# Reading an antibody interface, one step at a time

The target is a retrovirus-related Pol polyprotein from transposon TNT 1-94 (NPAAA clade), possibly just one domain of it. The starting design is an antibody Fv, with heavy and light chains each numbered sequentially.

Target sequence: MDNYPNISSYCQELKTLSDQLSNVGAPVSNQRLVLQLIAGLNENYDCVATFIQQRNPLPPFYEARSRLILEETRKAKQVTAIAIALLTPPSSPPTVPTMMPLPMDEI

Starting design: VH: QVQLVESGGGVVQPGRSLRLSCAASGFTLSNYAMHWVRQAPGKGLEWVAIIFLDPSLKYYADSVKGRFTISRDNSKNTLHLQMNSLRAEDTAIYYCARLPPDYDGYGDNIYMDVWGQGTTVTVSS VL: QSVLTQPPSVSEAPRQRVTISCSGSSSNIGSDGVNWYQQFPGKAPKLLIYYNNKRPSGVSDRFSGSKSGTSASLAISGLQSEDEAYYYCAAEDYSKLKEVFGGGTKLTVL

Predicted complex (target, then binder):
């Protein structure tokens, strides 16, 4: 499978192929489409792929896609937060870069 | 038989908050992805938000991100839209709509098969 | 500024056929199914066509949908006065990761 720049482009290619098959009378089941989606993921998505596969029945393609994009966004925020922390001067008061929203009661 | 009924609309000043509710009957709401769609006076349809079967999966239109929160209460079979920091451009009829699960295996498209009657929100001074 | 482009209005005589166009891009209509909604004045929208050409139970076979490339079309045959309404196309947009609507088309039956 060719490398794709992001989850959205990968999912778009799979959905385009599925729609083309449907248009010629050879529709792809949701189960096959979701399993194919998972099979083409790299190891950075192994945990979320396992989470998707635990559903019985498997989730709709659009929900599986949405979960993968959420994970991609979390990974990108994590990289940005690490970069900010490395640029913070050592003498600064300790701050925790936000990887996720902090609880409202945190000071 | 299958029905959605919105409530909680009204007239409010800019910057205020409203909470919309959508009561589902004839089906279990937690088995469906659910949408909010709005329509400004004399205008077309604008998608607002979706909540999936997993309620942690939520998406919003750019025009409402950070101000609106979609949620549901499975014990009351209701969908909600919390609308904060309301603006004049949020004036619209708000509809809830159902996305059916397509477990026959061939309809994984996002669409809206059942709509409520709408509730009107007016934001004016 | 709708992501999907529809003509603002179309009109045709009774018992004739009319088509309503919906133009998109490779990130929406080109990749995913198109849905159509009918809305009478003062009423909620109603699903008319889903996934390009499928009709829900209770929708007349006078309504049909099609898609080619990045464009979709709703056809209404045997026009009746009760077909006067607004018609909206919709699709998911993969570049925006959201549902998008056309601007709507007012159908007038002459």
């Amino acid at each position: 499978m060719d490398n794709y720049p992001n989850i959205s482009s990968y999912c778009q290619e799979l959905k385009t192929l599925s729609d083309q098959l449907s248009n010629v009378g050879a529709p792809v089941s949701n189960q096959r489409l979701v399993l194919q989606l998972i099979a083409g993921l790299n190891e950075n998505y192994d945990c979320v792929a396992t989470f998707i596969q635990q559903r019985n029945p498997l989730p709709p393609f659009y929900e599986a896609r949405s979960r993968l994009i959420l994970e991609e966004t979390r990974k990108a925020k994590q990289v940005t937060a690490i970069a900010i922390a490395l640029l913070t001067p050592p003498s600064s008061p300790p701050t925790v870069p936000t990887m996720m929203p902090l609880p409202m009661d945190e000071i | 038989q299958v029905q959605l009924v919105e409530s909680g609309g009204g007239v409010v000043q800019p910057g205020r908050s409203l909470r919309l509710s959508c009561a589902a009957s004839g089906f279990t709401l937690s088995n469906y992805a659910m949408h909010w769609v709005r329509q400004a006076p004399g205008k077309g349809l604008e998608w607002v938000a979706i909540i999936f079967l997993d309620p942690s999966l939520k998406y919003y239109a750019d025009s409402v991100k950070g101000r609106f929160t979609i949620s549901r209460d499975n014990s009351k079979n209701t969908l909600h839209l919390q609308m904060n920091s309301l603006r004049a451009e949020d004036t619209a009829i708000y509809y809830c709509a159902r996305l059916p699960p397509d477990y026959d295996g061939y309809g994984d498209n996002i669409y809206m098969d059942v709509w409520g009657q709408g509730t009107t929100v007016t934001v004016s001074s | 500024q709708s992501v999907l482009t529809q003509p603002p209005s179309v009109s045709e005589a009774p018992r004739q056929r009319v088509t309503i166009s919906c133009s998109g891009s490779s990130s929406n209509i080109g990749s995913d199914g198109v849905n159509w909604y009918q809305q009478f004045p003062g009423k909620a929208p109603k699903l008319l066509i889903y996934y390009n050409n499928k009709r829900p139970s209770g929708v007349s076979d006078r309504f049909s949908g099609s898609k080619s490339g990045t464009s979709a079309s709703l056809a209404i045959s045997g026009l009746q006065s009760e077909d006067e309404a607004y018609y909206y196309c919709a699709a998911e947009d993969y570049s925006k990761l959201k549902e998008v609507f056309g601007g709507g088309t007012k159908l007038t039956v002459l």

Heavy CDR-H2 lies along the target helix bearing Y62, E63, S66 and R67, while CDR-H3 reaches target F61, Y62 and the loop residues P27 and P57. The light chain covers a second helix, from target S8 to S22, and forms salt bridges with target K15 and R65. All structures and binding outcomes here are computed predictions, not measurements.

## Step 1: Heavy D54K + I110M

Problem: Heavy D54 forms a salt bridge with target R67, and heavy I110 rests against target Y62. Does D54K + I110M make the binder stickier?

Solution: No, it is predicted to be far less sticky, and no reliable pose emerges. Lysine facing arginine plausibly turns attraction into repulsion, though the two mutations cannot be judged separately. The starting design stays.

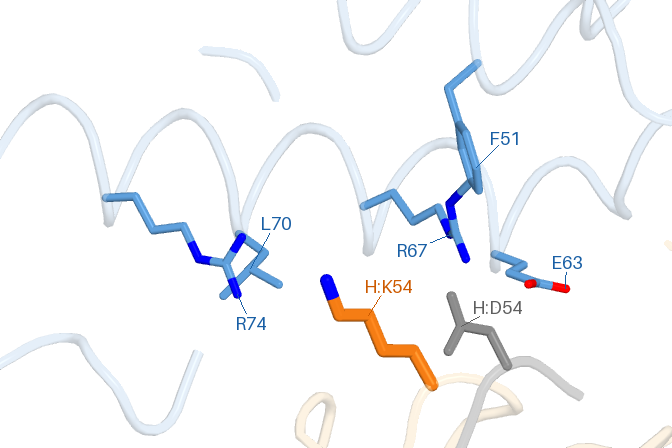
Heavy D54K near target E63 and R67, with the old side chain gray, the new one orange and target residues blue. Dashes in these pictures mark polar contacts in a single prediction; a bond that most other predictions lack is treated as absent in the text.

## Step 2: Heavy D108G

Problem: Heavy D108 lies against target F61. Is the binder worse after D108G than the best design so far?

Solution: No, it is predicted to bind better, and D108G is kept. Glycine only grazes target K15, N30, F61 and Y62. The likely benefit is removing a charge from beside an aromatic ring, or letting the loop bend more freely.

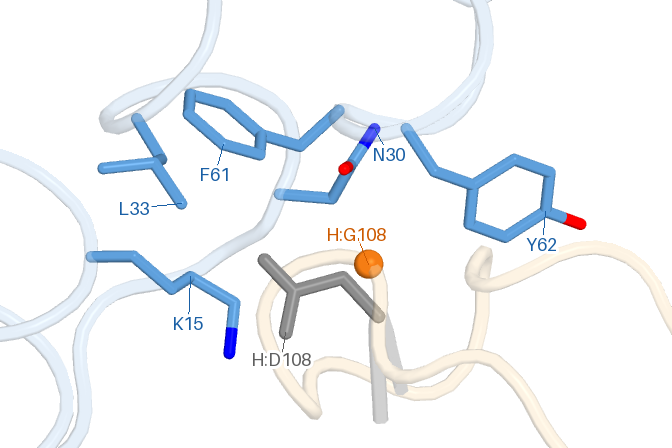
Heavy D108G with target K15, N30, F61 and Y62.

## Step 3: Heavy L57W + G108V

Problem: Heavy L57 contacts target E63, R67 and L70, while heavy G108 skims the patch around target F61. Does L57W + G108V leave binding better or worse?

Solution: Far worse in the prediction, with no dependable placement, so both are dropped. Each adds bulk, and either could crowd the interface.

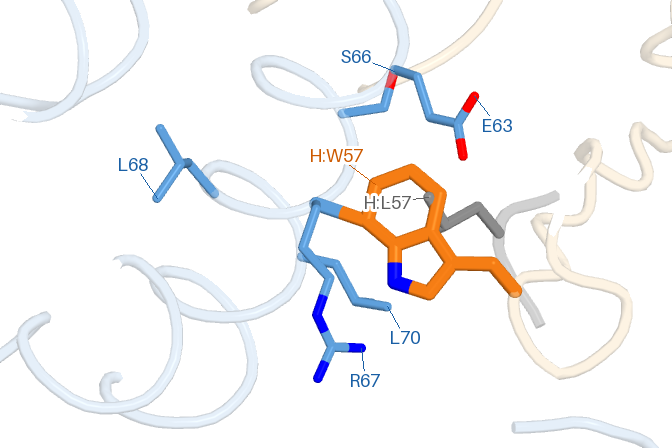
Heavy L57W with target E63, S66, R67 and L70.

## Step 4: Heavy K58N

Problem: Heavy K58 just brushes I107, the target's last residue. Does K58N improve binding over the best design so far?

Solution: No, predicted binding is on a par. Asparagine makes no lasting contact, suggesting this position contributes little. K58 stays.

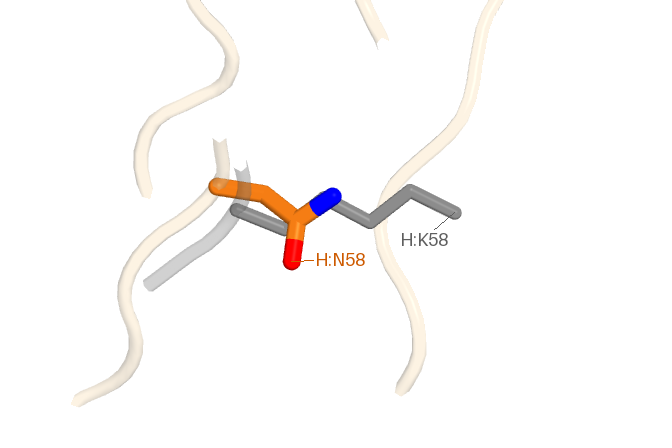
Heavy K58N, with no target residue close enough to draw.

## Step 5: Heavy F52Y + I110V

Problem: Heavy F52 sits against target Y62, E63 and S66, and heavy I110 against target Y62. Is F52Y + I110V likely to hurt the interaction?

Solution: No, it is predicted to help, and both are kept. Tyrosine retains the ring's contacts and adds a hydrogen bond to target S66, while the smaller valine still reaches Y62. Light E92 also settles against target R65. Either mutation could supply the gain.

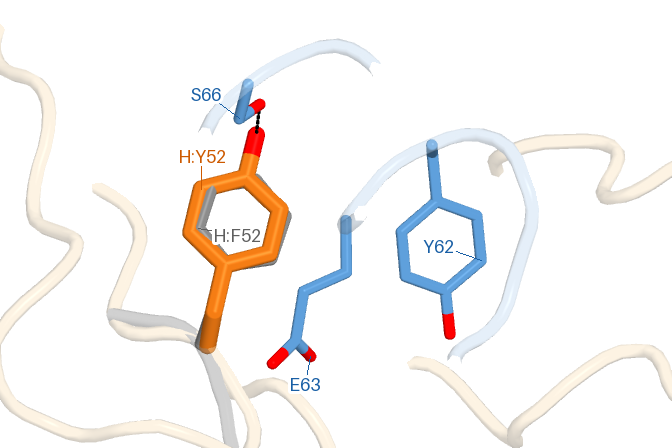
Heavy F52Y with target Y62, E63 and S66.

## Step 6: Heavy Y103L

Problem: Heavy Y103 leans on target P57 and P60. What binding outcome is expected for Y103L?

Solution: Likely comparable to the best design so far, so Y103 stays. Leucine meets target N30 instead. Elsewhere, hydrogen bonds to target K15 and T16 appear while contacts with target D19 and I69 disappear, perhaps balancing out.

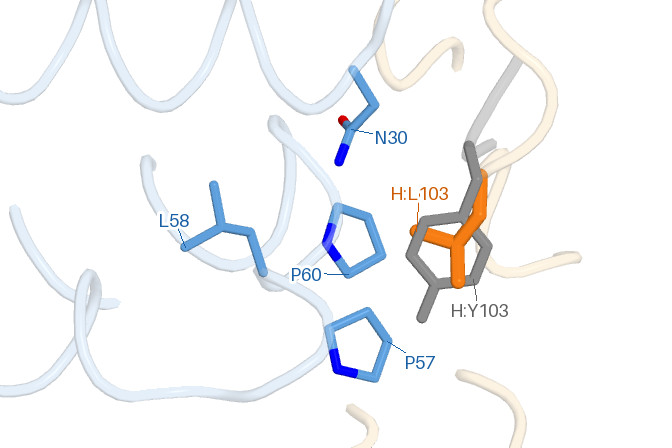
Heavy Y103L with target N30, P57, L58 and P60.

## Step 7: Heavy L57K

Problem: Heavy L57 nestles among target E63, R67 and L70. Does L57K make the binder stickier?

Solution: No, it is predicted to be much less sticky, with no trustworthy pose, and L57 stays. Leucine probably suits target L70 and the hydrocarbon stems of E63 and R67, whereas lysine brings a positive charge near R67.

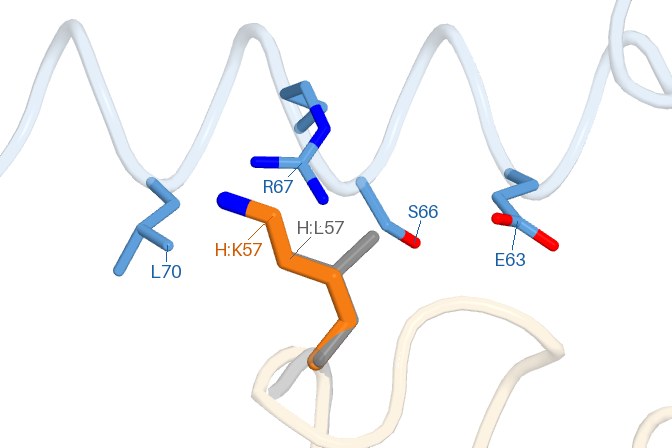
Heavy L57K laid onto the earlier pose, with target E63, S66, R67 and L70.

## Step 8: Heavy G105D

Problem: Heavy G105 lightly touches target P27, V28 and S29. Is the binder worse after G105D?

Solution: No, it is predicted to bind about the same, and G105 stays. Aspartate rests on target P27, and the light chain gains hydrogen bonds to target T16 and D19, without net benefit. This spot seems open enough to tolerate a charge.

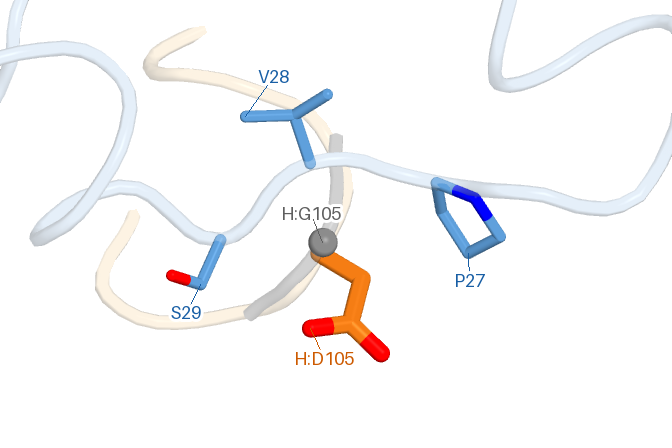
Heavy G105D with target P27, V28 and S29.

## Step 9: Light K96P

Problem: Light K96, in CDR-L3, has no persistent target contact. Does K96P leave binding better or worse?

Solution: Better, by prediction, and K96P is kept. Proline makes no steady contact either, but the interface readjusts. Heavy L53 meets target E63, heavy G107 and light S31 gain backbone hydrogen bonds to target K15 and T16 respectively, and light D32 no longer crowds the like-charged target D19. Heavy Y52 and Y59 lose their hydrogen bonds to target S66. Proline may help indirectly by stiffening its loop.

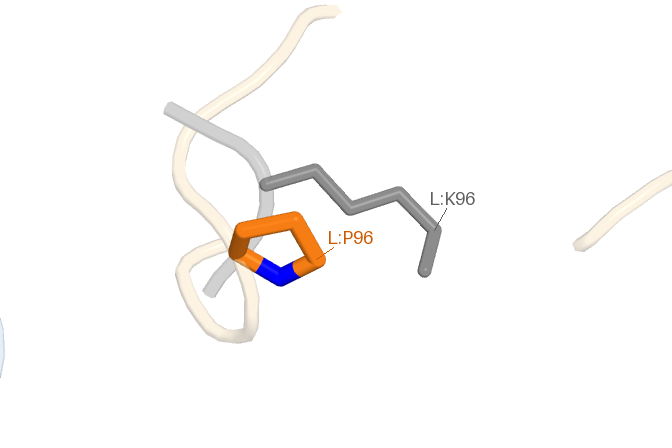
Light K96P, with no target residue close enough to draw.

## Step 10: Heavy D54I

Problem: Heavy D54 has its salt bridge with target R67 and a backbone hydrogen bond to target E63. Does D54I improve binding?

Solution: No, predicted binding declines sharply, and D54 stays. Isoleucine only grazes E63, and heavy L57 loses its hold on E63 and R67. Together with step 1, this suggests that aspartate anchors the loop by pairing with the arginine.

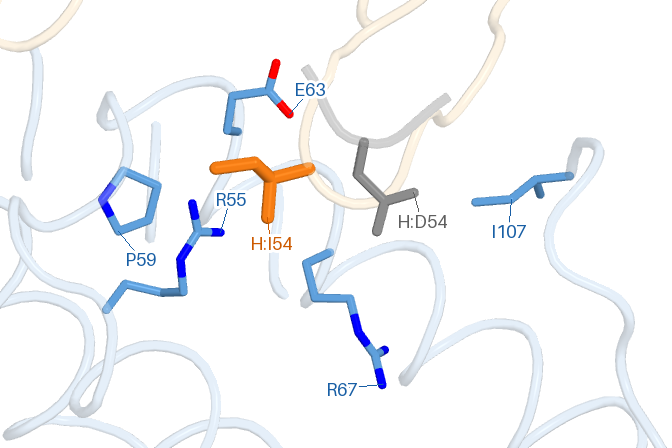
Heavy D54I with target P59, E63 and R67.

## Step 11: Heavy L57E

Problem: Heavy L57 now contacts target E63, S66, R67 and L70. Is L57E likely to hurt the interaction?

Solution: Yes, the prediction is far worse, and L57 stays. Glutamate lies against target S66, I69 and L70 and hydrogen-bonds to the L70 backbone, but heavy Y52, L53 and D54 lose contacts with target E63. Since both charges fare badly, the site probably prefers a nonpolar side chain.

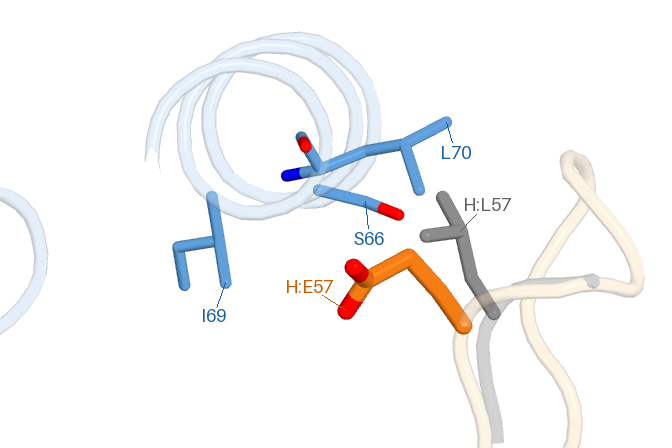
Heavy L57E with target S66, I69 and L70, the old binder laid onto the new pose.

## Step 12: Light L97N

Problem: Light L97 rests against target R65. What binding outcome is expected for L97N?

Solution: Likely impaired, so L97 stays. Asparagine hydrogen-bonds to R65 and touches target I69, while heavy L53 loses contact with target E63. The new bond may not repay the cost of stripping water from a polar group.

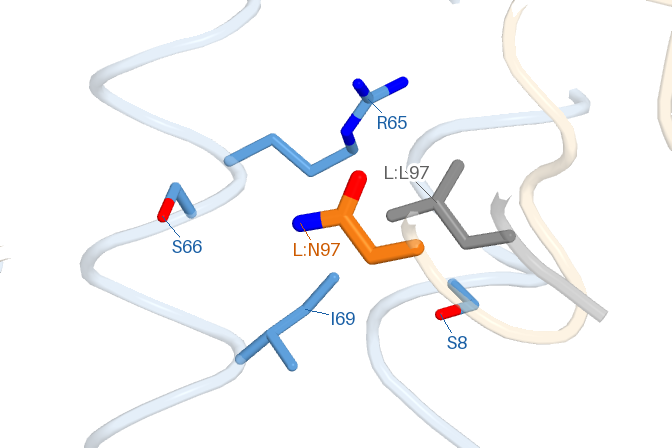
Light L97N with target S8, R65, S66 and I69.

## Step 13: Light L97D

Problem: Light L97 again starts beside the positively charged target R65. Does L97D make the binder stickier?

Solution: No, it is predicted to be less sticky, and L97 stays. Aspartate gains a salt bridge with R65 and a hydrogen bond to target S8, but heavy L53 and L57 lose contact with target E63 and S66 respectively. Light E92 already pairs with R65, so nonpolar cover may be worth more than another polar partner.

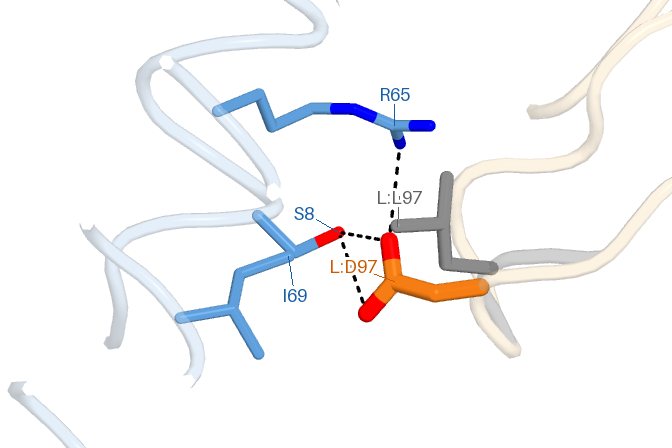
Light L97D with target S8, R65 and I69.

## Step 14: Heavy L57F + light Y94K

Problem: Heavy L57 contacts target E63, S66, R67 and L70. Light Y94 lies against target C11, Q12, K15 and R65, hydrogen-bonding to R65 and, through its backbone, to target S8. Is the binder worse after L57F + Y94K?

Solution: Yes, it is predicted to bind worse, and both are dropped. The pose shifts. Phenylalanine keeps leucine's partners, while lysine meets target S8, R65 and I69, placing like charges together at R65. That repulsion and the lost ring are plausible causes, but neither mutation is isolated.

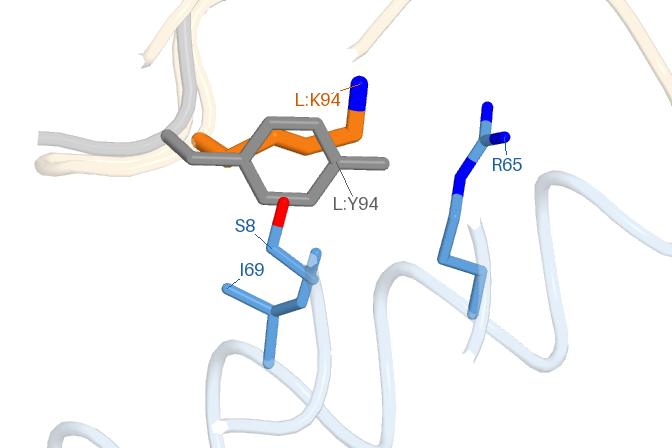
Light Y94K with target S8, R65 and I69, the old binder laid onto the new pose.

## Step 15: Heavy Y103F

Problem: Heavy Y103 still leans on target P57 and P60. Does Y103F leave binding better or worse?

Solution: Neither, as predicted binding looks about equal, and Y103 stays. Phenylalanine only skims target N30, P57, L58 and P60. With leucine also tolerated, neither hydroxyl nor ring seems essential.

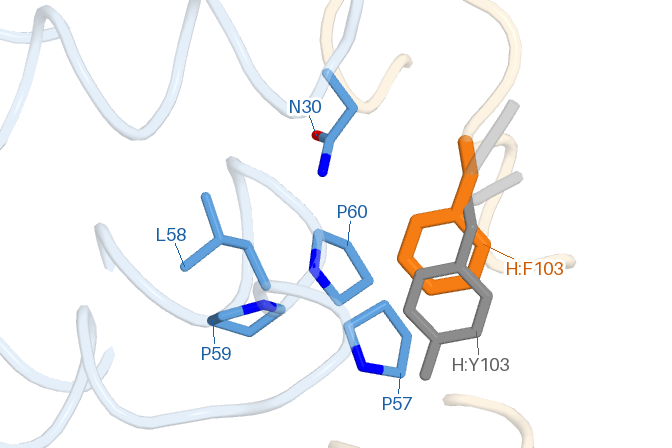
Heavy Y103F with target N30, P57, L58 and P60.

## Step 16: Heavy G105R

Problem: Heavy G105 now brushes target S29 and N30. Does G105R improve binding?

Solution: No, predicted binding is on a par, and G105 stays. Arginine finds no stable partner. Tolerance of either charge suggests a position exposed to solvent.

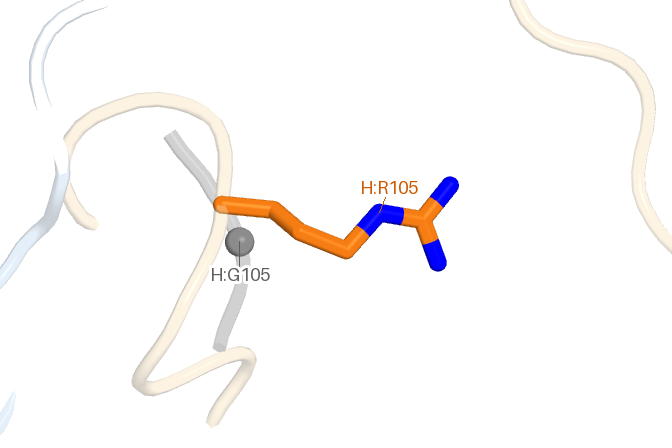
Heavy G105R, with no target residue close enough to draw.

## What this target wants

The best design comes from step 9 and carries heavy F52Y + D108G + I110V and light K96P. It is predicted to bind far better than the start, with moderate confidence in the modelled interface.

Final design: VH: QVQLVESGGGVVQPGRSLRLSCAASGFTLSNYAMHWVRQAPGKGLEWVAIIYLDPSLKYYADSVKGRFTISRDNSKNTLHLQMNSLRAEDTAIYYCARLPPDYDGYGGNVYMDVWGQGTTVTVSS VL: QSVLTQPPSVSEAPRQRVTISCSGSSSNIGSDGVNWYQQFPGKAPKLLIYYNNKRPSGVSDRFSGSKSGTSASLAISGLQSEDEAYYYCAAEDYSPLKEVFGGGTKLTVL

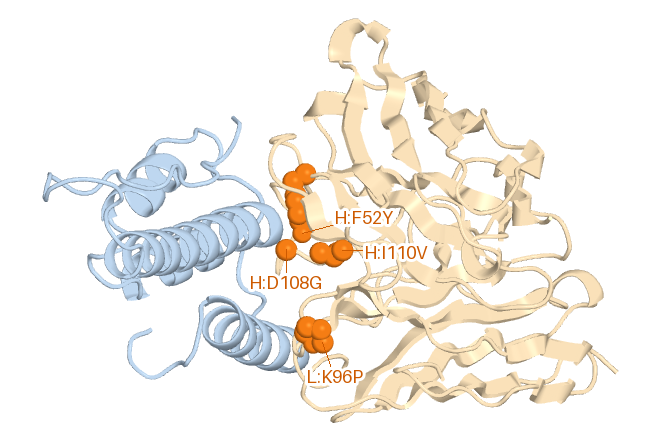
The final complex, with the target pale blue, the binder pale orange and side chains that differ from the start as orange spheres.

The predictions favor a close fit along the target helix from Y62 to L70: aspartate at heavy 54 to pair with target R67, leucine at heavy 57, and leucine at light 97 against target R65. Heavy Y52 and V110, favored as a pair, flank target Y62. Light Y94 spans both helices, while light D32 and E92, neither varied here, form salt bridges with target K15 and R65.

Glycine at heavy 108 and proline at light 96 are favored despite little direct contact, possibly through loop shape. Heavy 58, 103 and 105 tolerate the substitutions tried without gaining from them.

The predictions argue against removing the acid at heavy 54, putting either charge at heavy 57, or using a small polar residue at light 97, even when it makes new bonds. Larger side chains at heavy 57 and 108 and lysine at light 94 are also suspect, although each is tested only alongside another mutation.